# Mutating a nanobody against a Lactobacillales RNase H

The starting design was a nanobody that sat across the strands and adjoining loops of an RNase H from Lactobacillales. Every structure here was computed, and every statement about binding was inferred from those models rather than measured.

Target sequence: MIRLYVDASTKGNPGPCGVGIVILKDQEQLQISQPLVHNYTNHEAEFIALITGLNILLEHHWENEWVSIHSDSKIVVQSIEKQYTKKPEFQKLLKGALQQLQKFPLHSLTWIPEKQNQGADHLARQALQKRLKE

Starting nanobody: QVQLVESGGGLVQAGGSLRLSCAASGYVSSIESMGWYRQAPGKERELVAGIYLASGTTYYADSVKGRFTISRDNAKNTVYLQMNSLKPEDTAVYYCAAFVKSPDPVLYWGQGTQVTVSS

Predicted starting complex, target first:
């Protein structure tokens, strides 16, 4: 089983962003802190954090695992559960997330409170600081 | 909090059939999905088949599609793996697994059952 935790950090809304990703597999842990090239709103960055995390799992060829996915963004979780958003700015990102999720036949997406996502939050803040120094 | 008891493994000739069973007990209302992994000697454990208990949606590895069928009996908290047209490369220890989402995501394991396919 894989546990995936994703978060984003943004300076301004929209503004510079970083994503943080924690992947737990057996006794192994991957920690990813990735600056984003473009500016996004906070909600857009949360979608990108999810897509980034899923792409990393695909790069490791882990799509055939049970995958438990965790986000502290209610908009991301609710949009994916409904497979729909009214917000035009999220429609392309939602489509991209749904396309990647279909590659994971056994997955579960769970909303978690921010205080249960501190590992991914810390990595996202590190990524934002790297972005601000570029 | 969840126990899994496997049965139905054994020795079978190539082209034969076996049916594996996995009965769940304990806090079974929390189980979201169940399935089967297998591990051959010197190989990593691989997911073979899975089923979502509420919807009945299934997954199969490409190596077993059309030969294996996963099914459920929610009243008995049991899943089955019907294995048809067995091949020597299907020889492995087969492990039942159950995924619980809440409060913390956990994958529970059975002890495994040996399946041996002779040529």
């Amino acid at each position: 089983m894989i546990r995936l935790y994703v978060d984003a950090s943004t300076k301004g809304n929209p503004g510079p962003c970083g994503v943080g990703i924690v992947i737990l597999k057996d006794q192994e842990q991957l920690q990813i802190s990735q600056p984003l090239v473009h500016n996004y709103t906070n909600h857009e960055a949360e979608f990108i954090a999810l897509i980034t995390g899923l792409n990393i799992l695909l790069e490791h060829h882990w799509e055939n695992e049970w995958v438990s996915i965790h986000s502290d963004s209610k908009i991301v979780v609710q949009s994916i559960e409904k497979q729909y958003t009214k917000k035009p700015e999220f429609q392309k990102l939602l489509k991209g997330a749904l396309q990647q999720l279909q590659k994971f036949p056994l997955h579960s997406l769970t909303w978690i409170p921010e205080k249960q996502n501190q590992g991914a939050d810390h990595l996202a803040r590190q990524a934002l600081q790297k972005r601000l120094k570029e | 909090q969840v126990q899994l008891v496997e049965s139905g493994g054994g020795l079978v000739q190539a082209g034969g059939s076996l049916r594996l069973s996995c009965a769940a007990s304990g806090y079974v209302s929390s189980i979201e999905s169940m399935g089967w992994y297998r591990q051959a000697p010197g190989k990593e454990r691989e997911l073979v088949a899975g089923i979502y208990l509420a919807s009945g949606t299934t997954y199969y590895a490409d190596s077993v599609k059309g030969r294996f069928t996963i099914s459920r009996d929610n009243a008995k908290n049991t899943v089955y793996l019907q294995m048809n047209s067995l091949k020597p490369e299907d020889t492995a220890v087969y492990y039942c697994a159950a995924f619980v989402k809440s409060p913390d995501p956990v994958l529970y394991w059975g002890q495994g059952t040996q399946v041996t396919v002779s040529s």

The nanobody's Tyr37, Ala97, Phe99 and Leu107 gathered around target Trp66, while its Leu47, Tyr52 and Tyr59 covered target Leu106. CDR3 reached across to the target's Met1, Arg3, His70 and Thr110. Numbering is sequential along each chain, not by an antibody scheme, and both chains had a Pro105. Each mutation was compared with the reference, the best design up to that round.

## Round 1: P105R

P105R gave a worse predicted binder. In CDR3, the nanobody's Pro105 had rested against target Met1, Arg3, Ser68 and His70, its backbone hydrogen-bonded to Arg3. The variant could not be placed reliably, perhaps because this patch suited a compact, rigid ring.

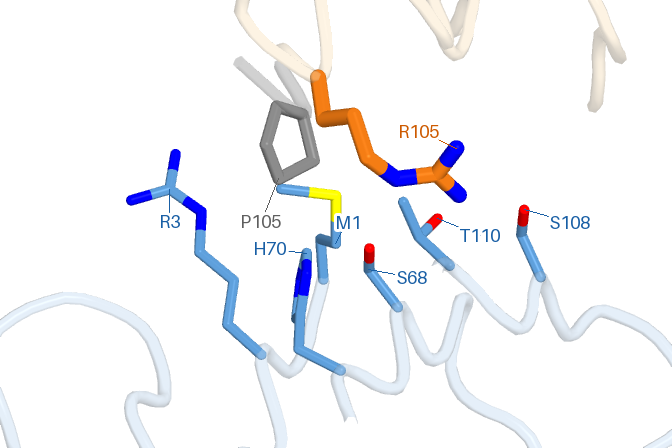
P105R laid onto the earlier pose, with the old side chain gray, the new one orange, and target residues including Met1, Arg3 and His70 blue. Throughout, dashed lines are the polar contacts of just the one model drawn; the discussion ignores those that don't recur across predictions.

## Round 2: E32Q

Swapping in E32Q left the nanobody a weaker binder in the prediction. Glu32 in CDR1 had hydrogen-bonded to target Ser108. Glutamine, similar in shape but neutral, yielded no dependable pose, suggesting that the charge mattered.

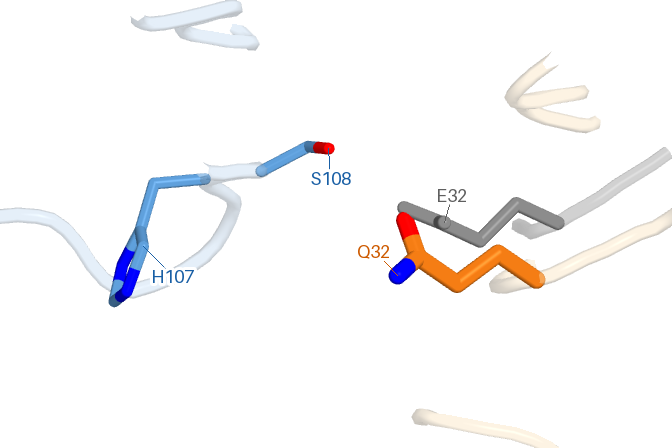
E32Q beside target His107 and Ser108.

## Round 3: F99N

The F99N change hurt predicted binding. The CDR3 phenylalanine had spanned target Met1, Trp66, Ser68 and Ser108. A small polar amide probably could not replace that broad hydrophobic surface, and the variant's placement was uncertain.

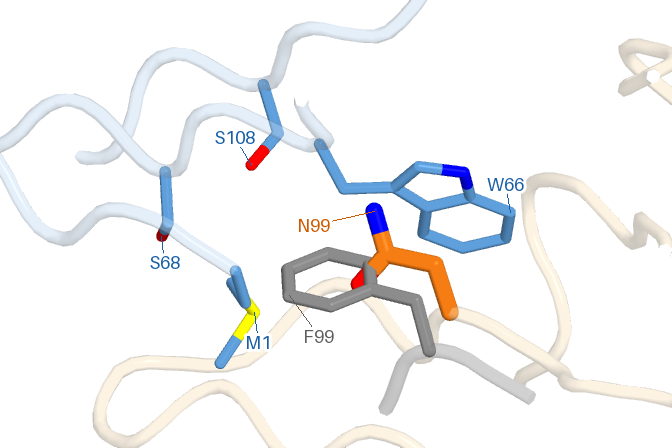
F99N among target Met1, Trp66, Ser68 and Ser108.

## Round 4: K101P

K101P made a worse binder, as modelled. Lys101 in CDR3 had lain against target Thr110 and hydrogen-bonded to the target's Ser108 and Leu109 backbone. Proline cannot donate hydrogen bonds and restricts the main chain, but without a trustworthy pose the cause remained open.

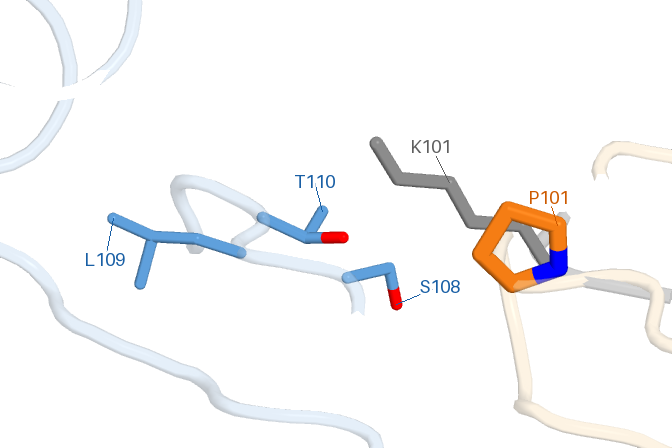
K101P beside target Ser108, Leu109 and Thr110.

## Round 5: P105L

Introducing P105L weakened computed binding and left no convincing complex. Leucine was hydrophobic, yet it failed, as arginine had, to replace the nanobody's proline against target Met1, Arg3, Ser68 and His70. That pointed to size or backbone geometry more than charge.

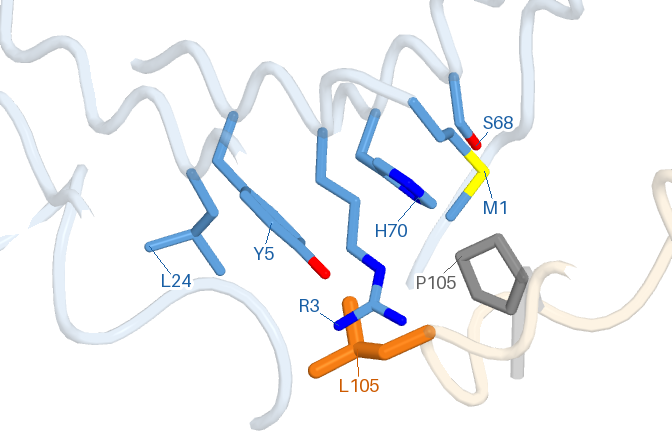
P105L laid onto the earlier pose, near target Met1, Arg3, Tyr5 and His70.

## Round 6: Y52W

The Y52W change was predicted to hurt binding. Tyr52 in CDR2 had leaned on target Leu106 and hydrogen-bonded to the target backbone at Pro105 and His107. Tryptophan gave no secure pose, plausibly because it lacked the hydroxyl for those bonds.

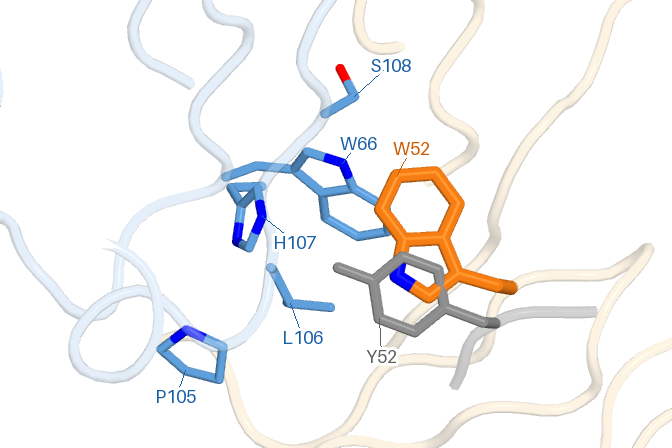
Y52W near target Pro105, Leu106 and His107.

## Round 7: G50I

G50I produced a poorer predicted binder. Gly50 in CDR2 had only grazed target Leu106. A branched side chain may have crowded the interface there, although the model was too uncertain to show it.

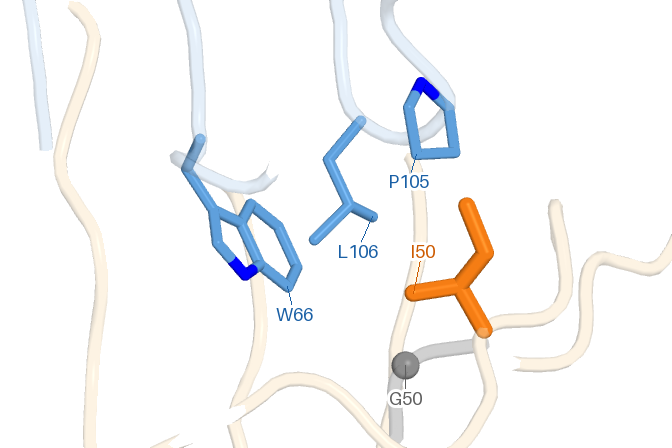
G50I near target Trp66, Pro105 and Leu106.

## Round 8: L107G

With L107G swapped in, the nanobody was expected to bind more weakly. Its CDR3 Leu107 had nestled against target Met1 and Trp66. Glycine presumably left that hydrophobic patch uncovered, and no clear pose emerged.

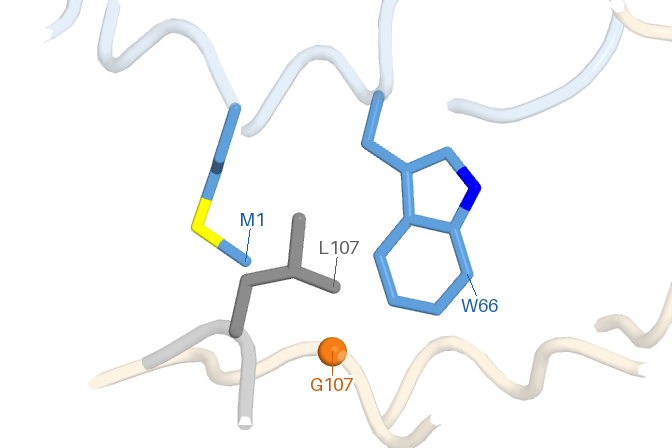
L107G beside target Met1 and Trp66.

## Round 9: G35M

The G35M change hurt modelled binding. Gly35 in CDR1 had just brushed target Trp66, and the variant could not be positioned with confidence. The absence of a side chain may have been what gave the indole room.

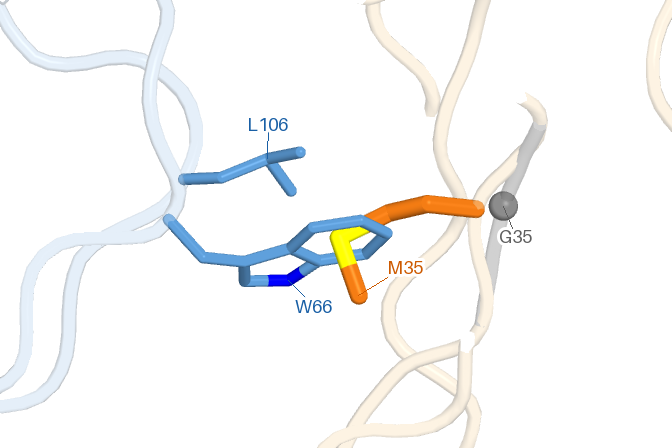
G35M laid onto the earlier pose, near target Trp66 and Leu106.

## Round 10: A97M

A97M came out as a worse computed binder. Ala97, at the base of CDR3, had set its methyl directly against target Trp66. Methionine was probably too long for that space, and its pose was unreliable.

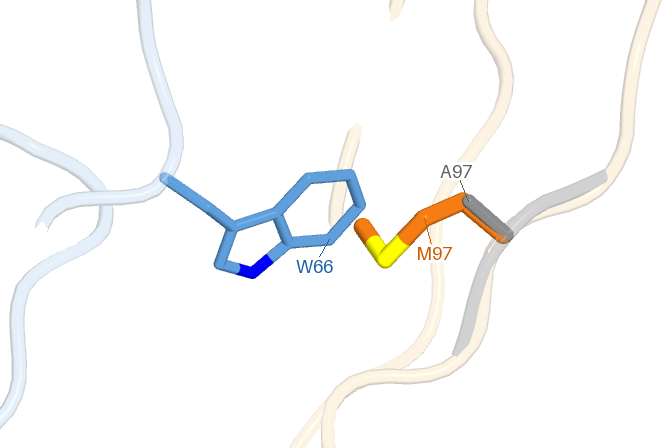
A97M laid onto the earlier pose, beside target Trp66.

## Round 11: L107R

Swapping in L107R left a weaker predicted binder with no well-defined placement. Neither glycine nor a long, charged side chain had replaced the nanobody's leucine, suggesting that target Met1 and Trp66 favored a nonpolar partner. The starting design remained the reference.

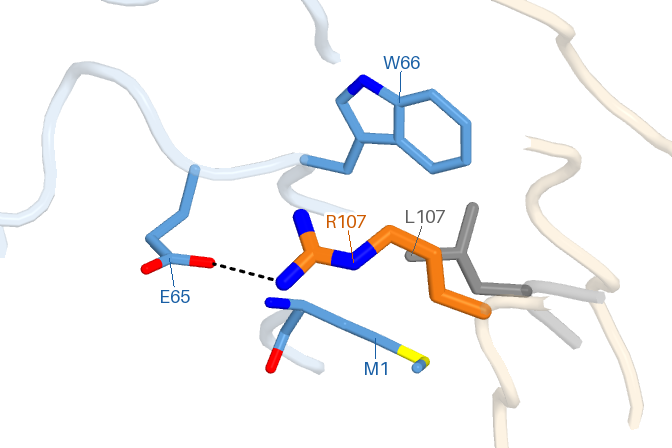
L107R near target Met1, Glu65 and Trp66.

## Round 12: T57N

The T57N change helped predicted binding and was carried into the reference. Neither residue at this CDR2 position touched the target consistently. Elsewhere, the nanobody's Ser33 gained packing against target Trp66, its Lys101 lost the hydrogen bond to target Ser108, and its Pro105 came off target Ser68. These shifts did not readily explain the gain.

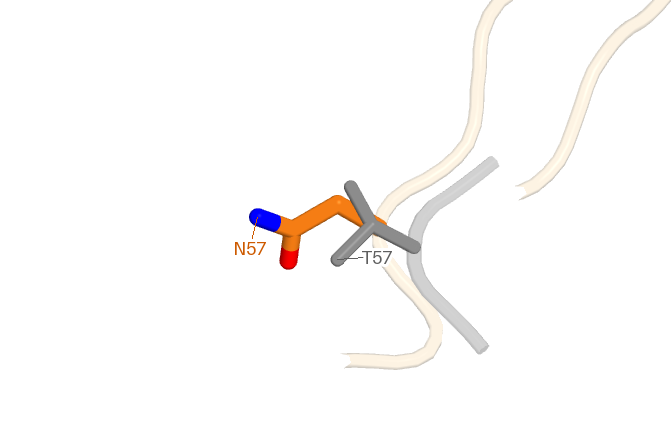
T57N, with no target residue close enough to draw.

## Round 13: S102G

S102G gave a far better predicted binder and joined T57N in the reference. Ser102 in CDR3 had made no lasting contact, whereas glycine lightly touched target His70 and Thr110.

Its neighbors gained packing: Lys101 against target Ser108, Pro103 against target Ile112, and Pro105 against target Met1. The nanobody gave up Ser33's packing with target Trp66 and Pro105's backbone bond to target Arg3. Glycine tolerates backbone angles that serine disfavors, so it may have let the loop settle more closely onto the strands.

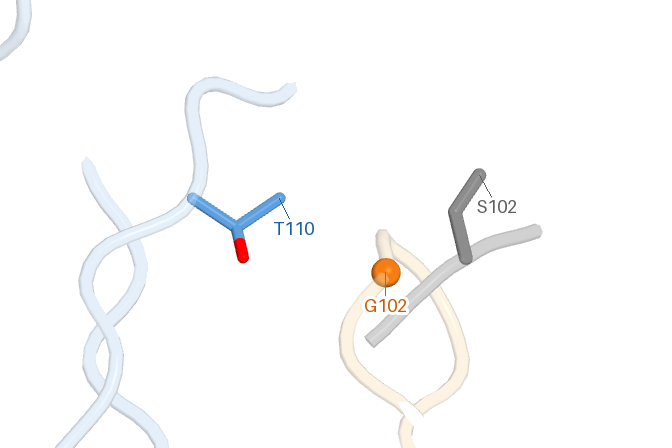
S102G beside target Thr110.

## Round 14: Y52N

Putting in Y52N left the nanobody a far weaker binder in the model. Its tyrosine had covered target Pro105 and Leu106 and bonded to the target backbone, whereas asparagine scarcely reached target Leu106 and His107.

The nanobody also lost the hydrogen bonds from Glu32 to target Ser108 (now a packing contact) and from Ser33 to target Trp66, along with Tyr37's packing against that tryptophan. Taken with Y52W, this suggested that the site needed both tyrosine's reach and its hydroxyl.

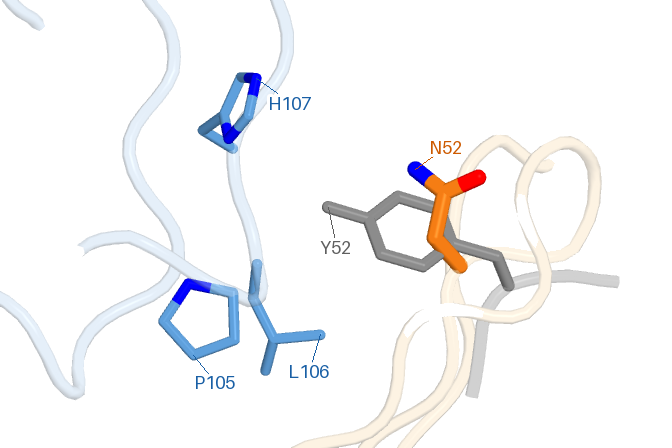
Y52N beside target Pro105, Leu106 and His107.

## Round 15: A97R

The A97R change badly hurt predicted binding, and no credible pose remained. Like methionine, arginine put a long side chain where the nanobody's alanine had fitted against target Trp66. Bulk was the likely shared problem, perhaps compounded here by buried charge.

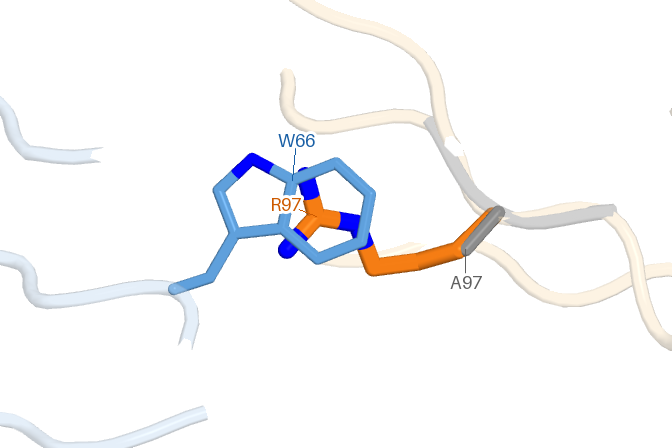
A97R laid onto the earlier pose, beside target Trp66.

## Round 16: K101P

K101P, now made alongside T57N/S102G, gave a better predicted binder and became the reference. The nanobody's lysine had contacted target Ser108 and Thr110 and bonded to the backbone of target Leu109. Proline merely skimmed Ser108, so contacts did not explain the improvement.

The same mutation had been unfavorable in round 4. Possibly the adjacent Gly102 now let CDR3 accommodate a rigid proline, but no variant separated its influence from that of Asn57.

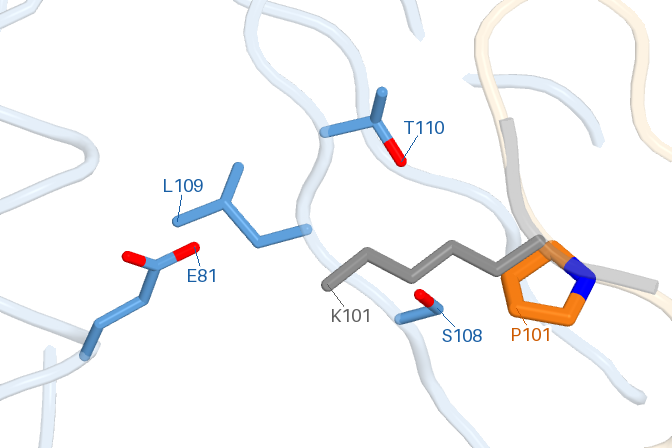
K101P near target Glu81, Ser108, Leu109 and Thr110.

## Round 17: A54G

Swapping in A54G left the nanobody about as good a predicted binder as before, and the mutation was not kept. Neither residue at this CDR2 position made steady contact with the target, so the methyl probably contributed little.

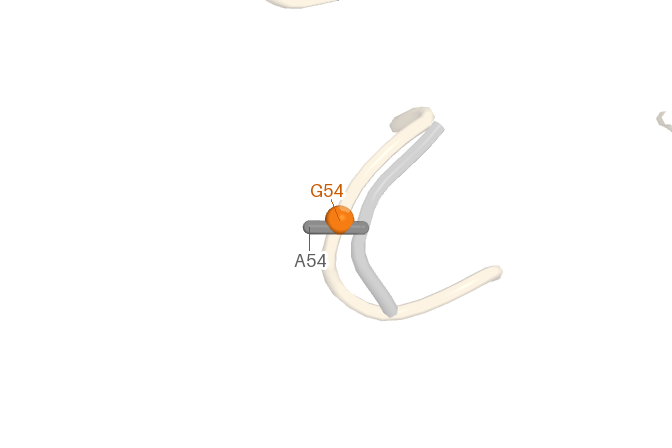
A54G, with no target residue close enough to draw.

## The final design and what the target wants

The best design was T57N/K101P/S102G, predicted to bind far better than the start and with a confidently modelled interface.

Final nanobody: QVQLVESGGGLVQAGGSLRLSCAASGYVSSIESMGWYRQAPGKERELVAGIYLASGNTYYADSVKGRFTISRDNAKNTVYLQMNSLKPEDTAVYYCAAFVPGPDPVLYWGQGTQVTVSS

Its framework contributed a salt bridge from Arg45 to target Asp26 and a hydrogen bond from Tyr37 to target Glu65. In CDR3, Pro103 lay against target Thr110 and Ile112, and Pro105 again made its backbone bond to target Arg3.

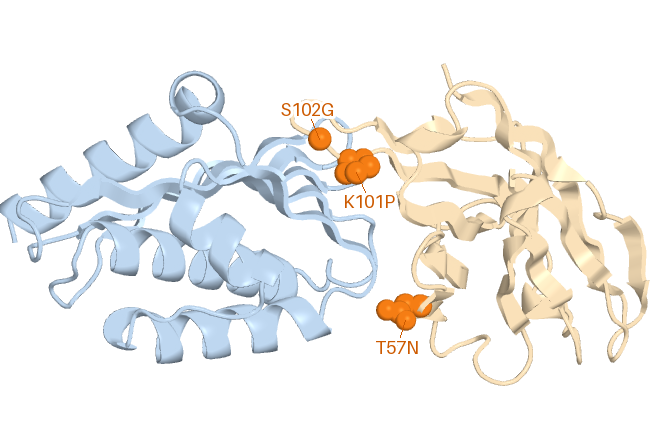
The whole final complex, with the target pale blue, the nanobody pale orange, and side chains that differ from the start as orange spheres.

The predictions favored a snug, largely nonpolar cradle for target Trp66 and Met1: on the nanobody, aromatic Phe99 and aliphatic Leu107, with small residues at 35 and 97. Near target Leu106, they favored the nanobody's Gly50 and its Tyr52, which reached the target backbone. They also preferred its acidic Glu32 facing target Ser108 and its compact Pro105 beside target Arg3. The nanobody's Ser33, Tyr37, Leu47 and Tyr59 supported the interface too, but were never varied.

The changes to avoid were added bulk at the small positions and loss of those aromatic, aliphatic or acidic anchors. Predicted gains came instead from the nanobody's periphery and CDR3 loop: asparagine at 57, glycine at 102 and, with those two in place, proline at 101.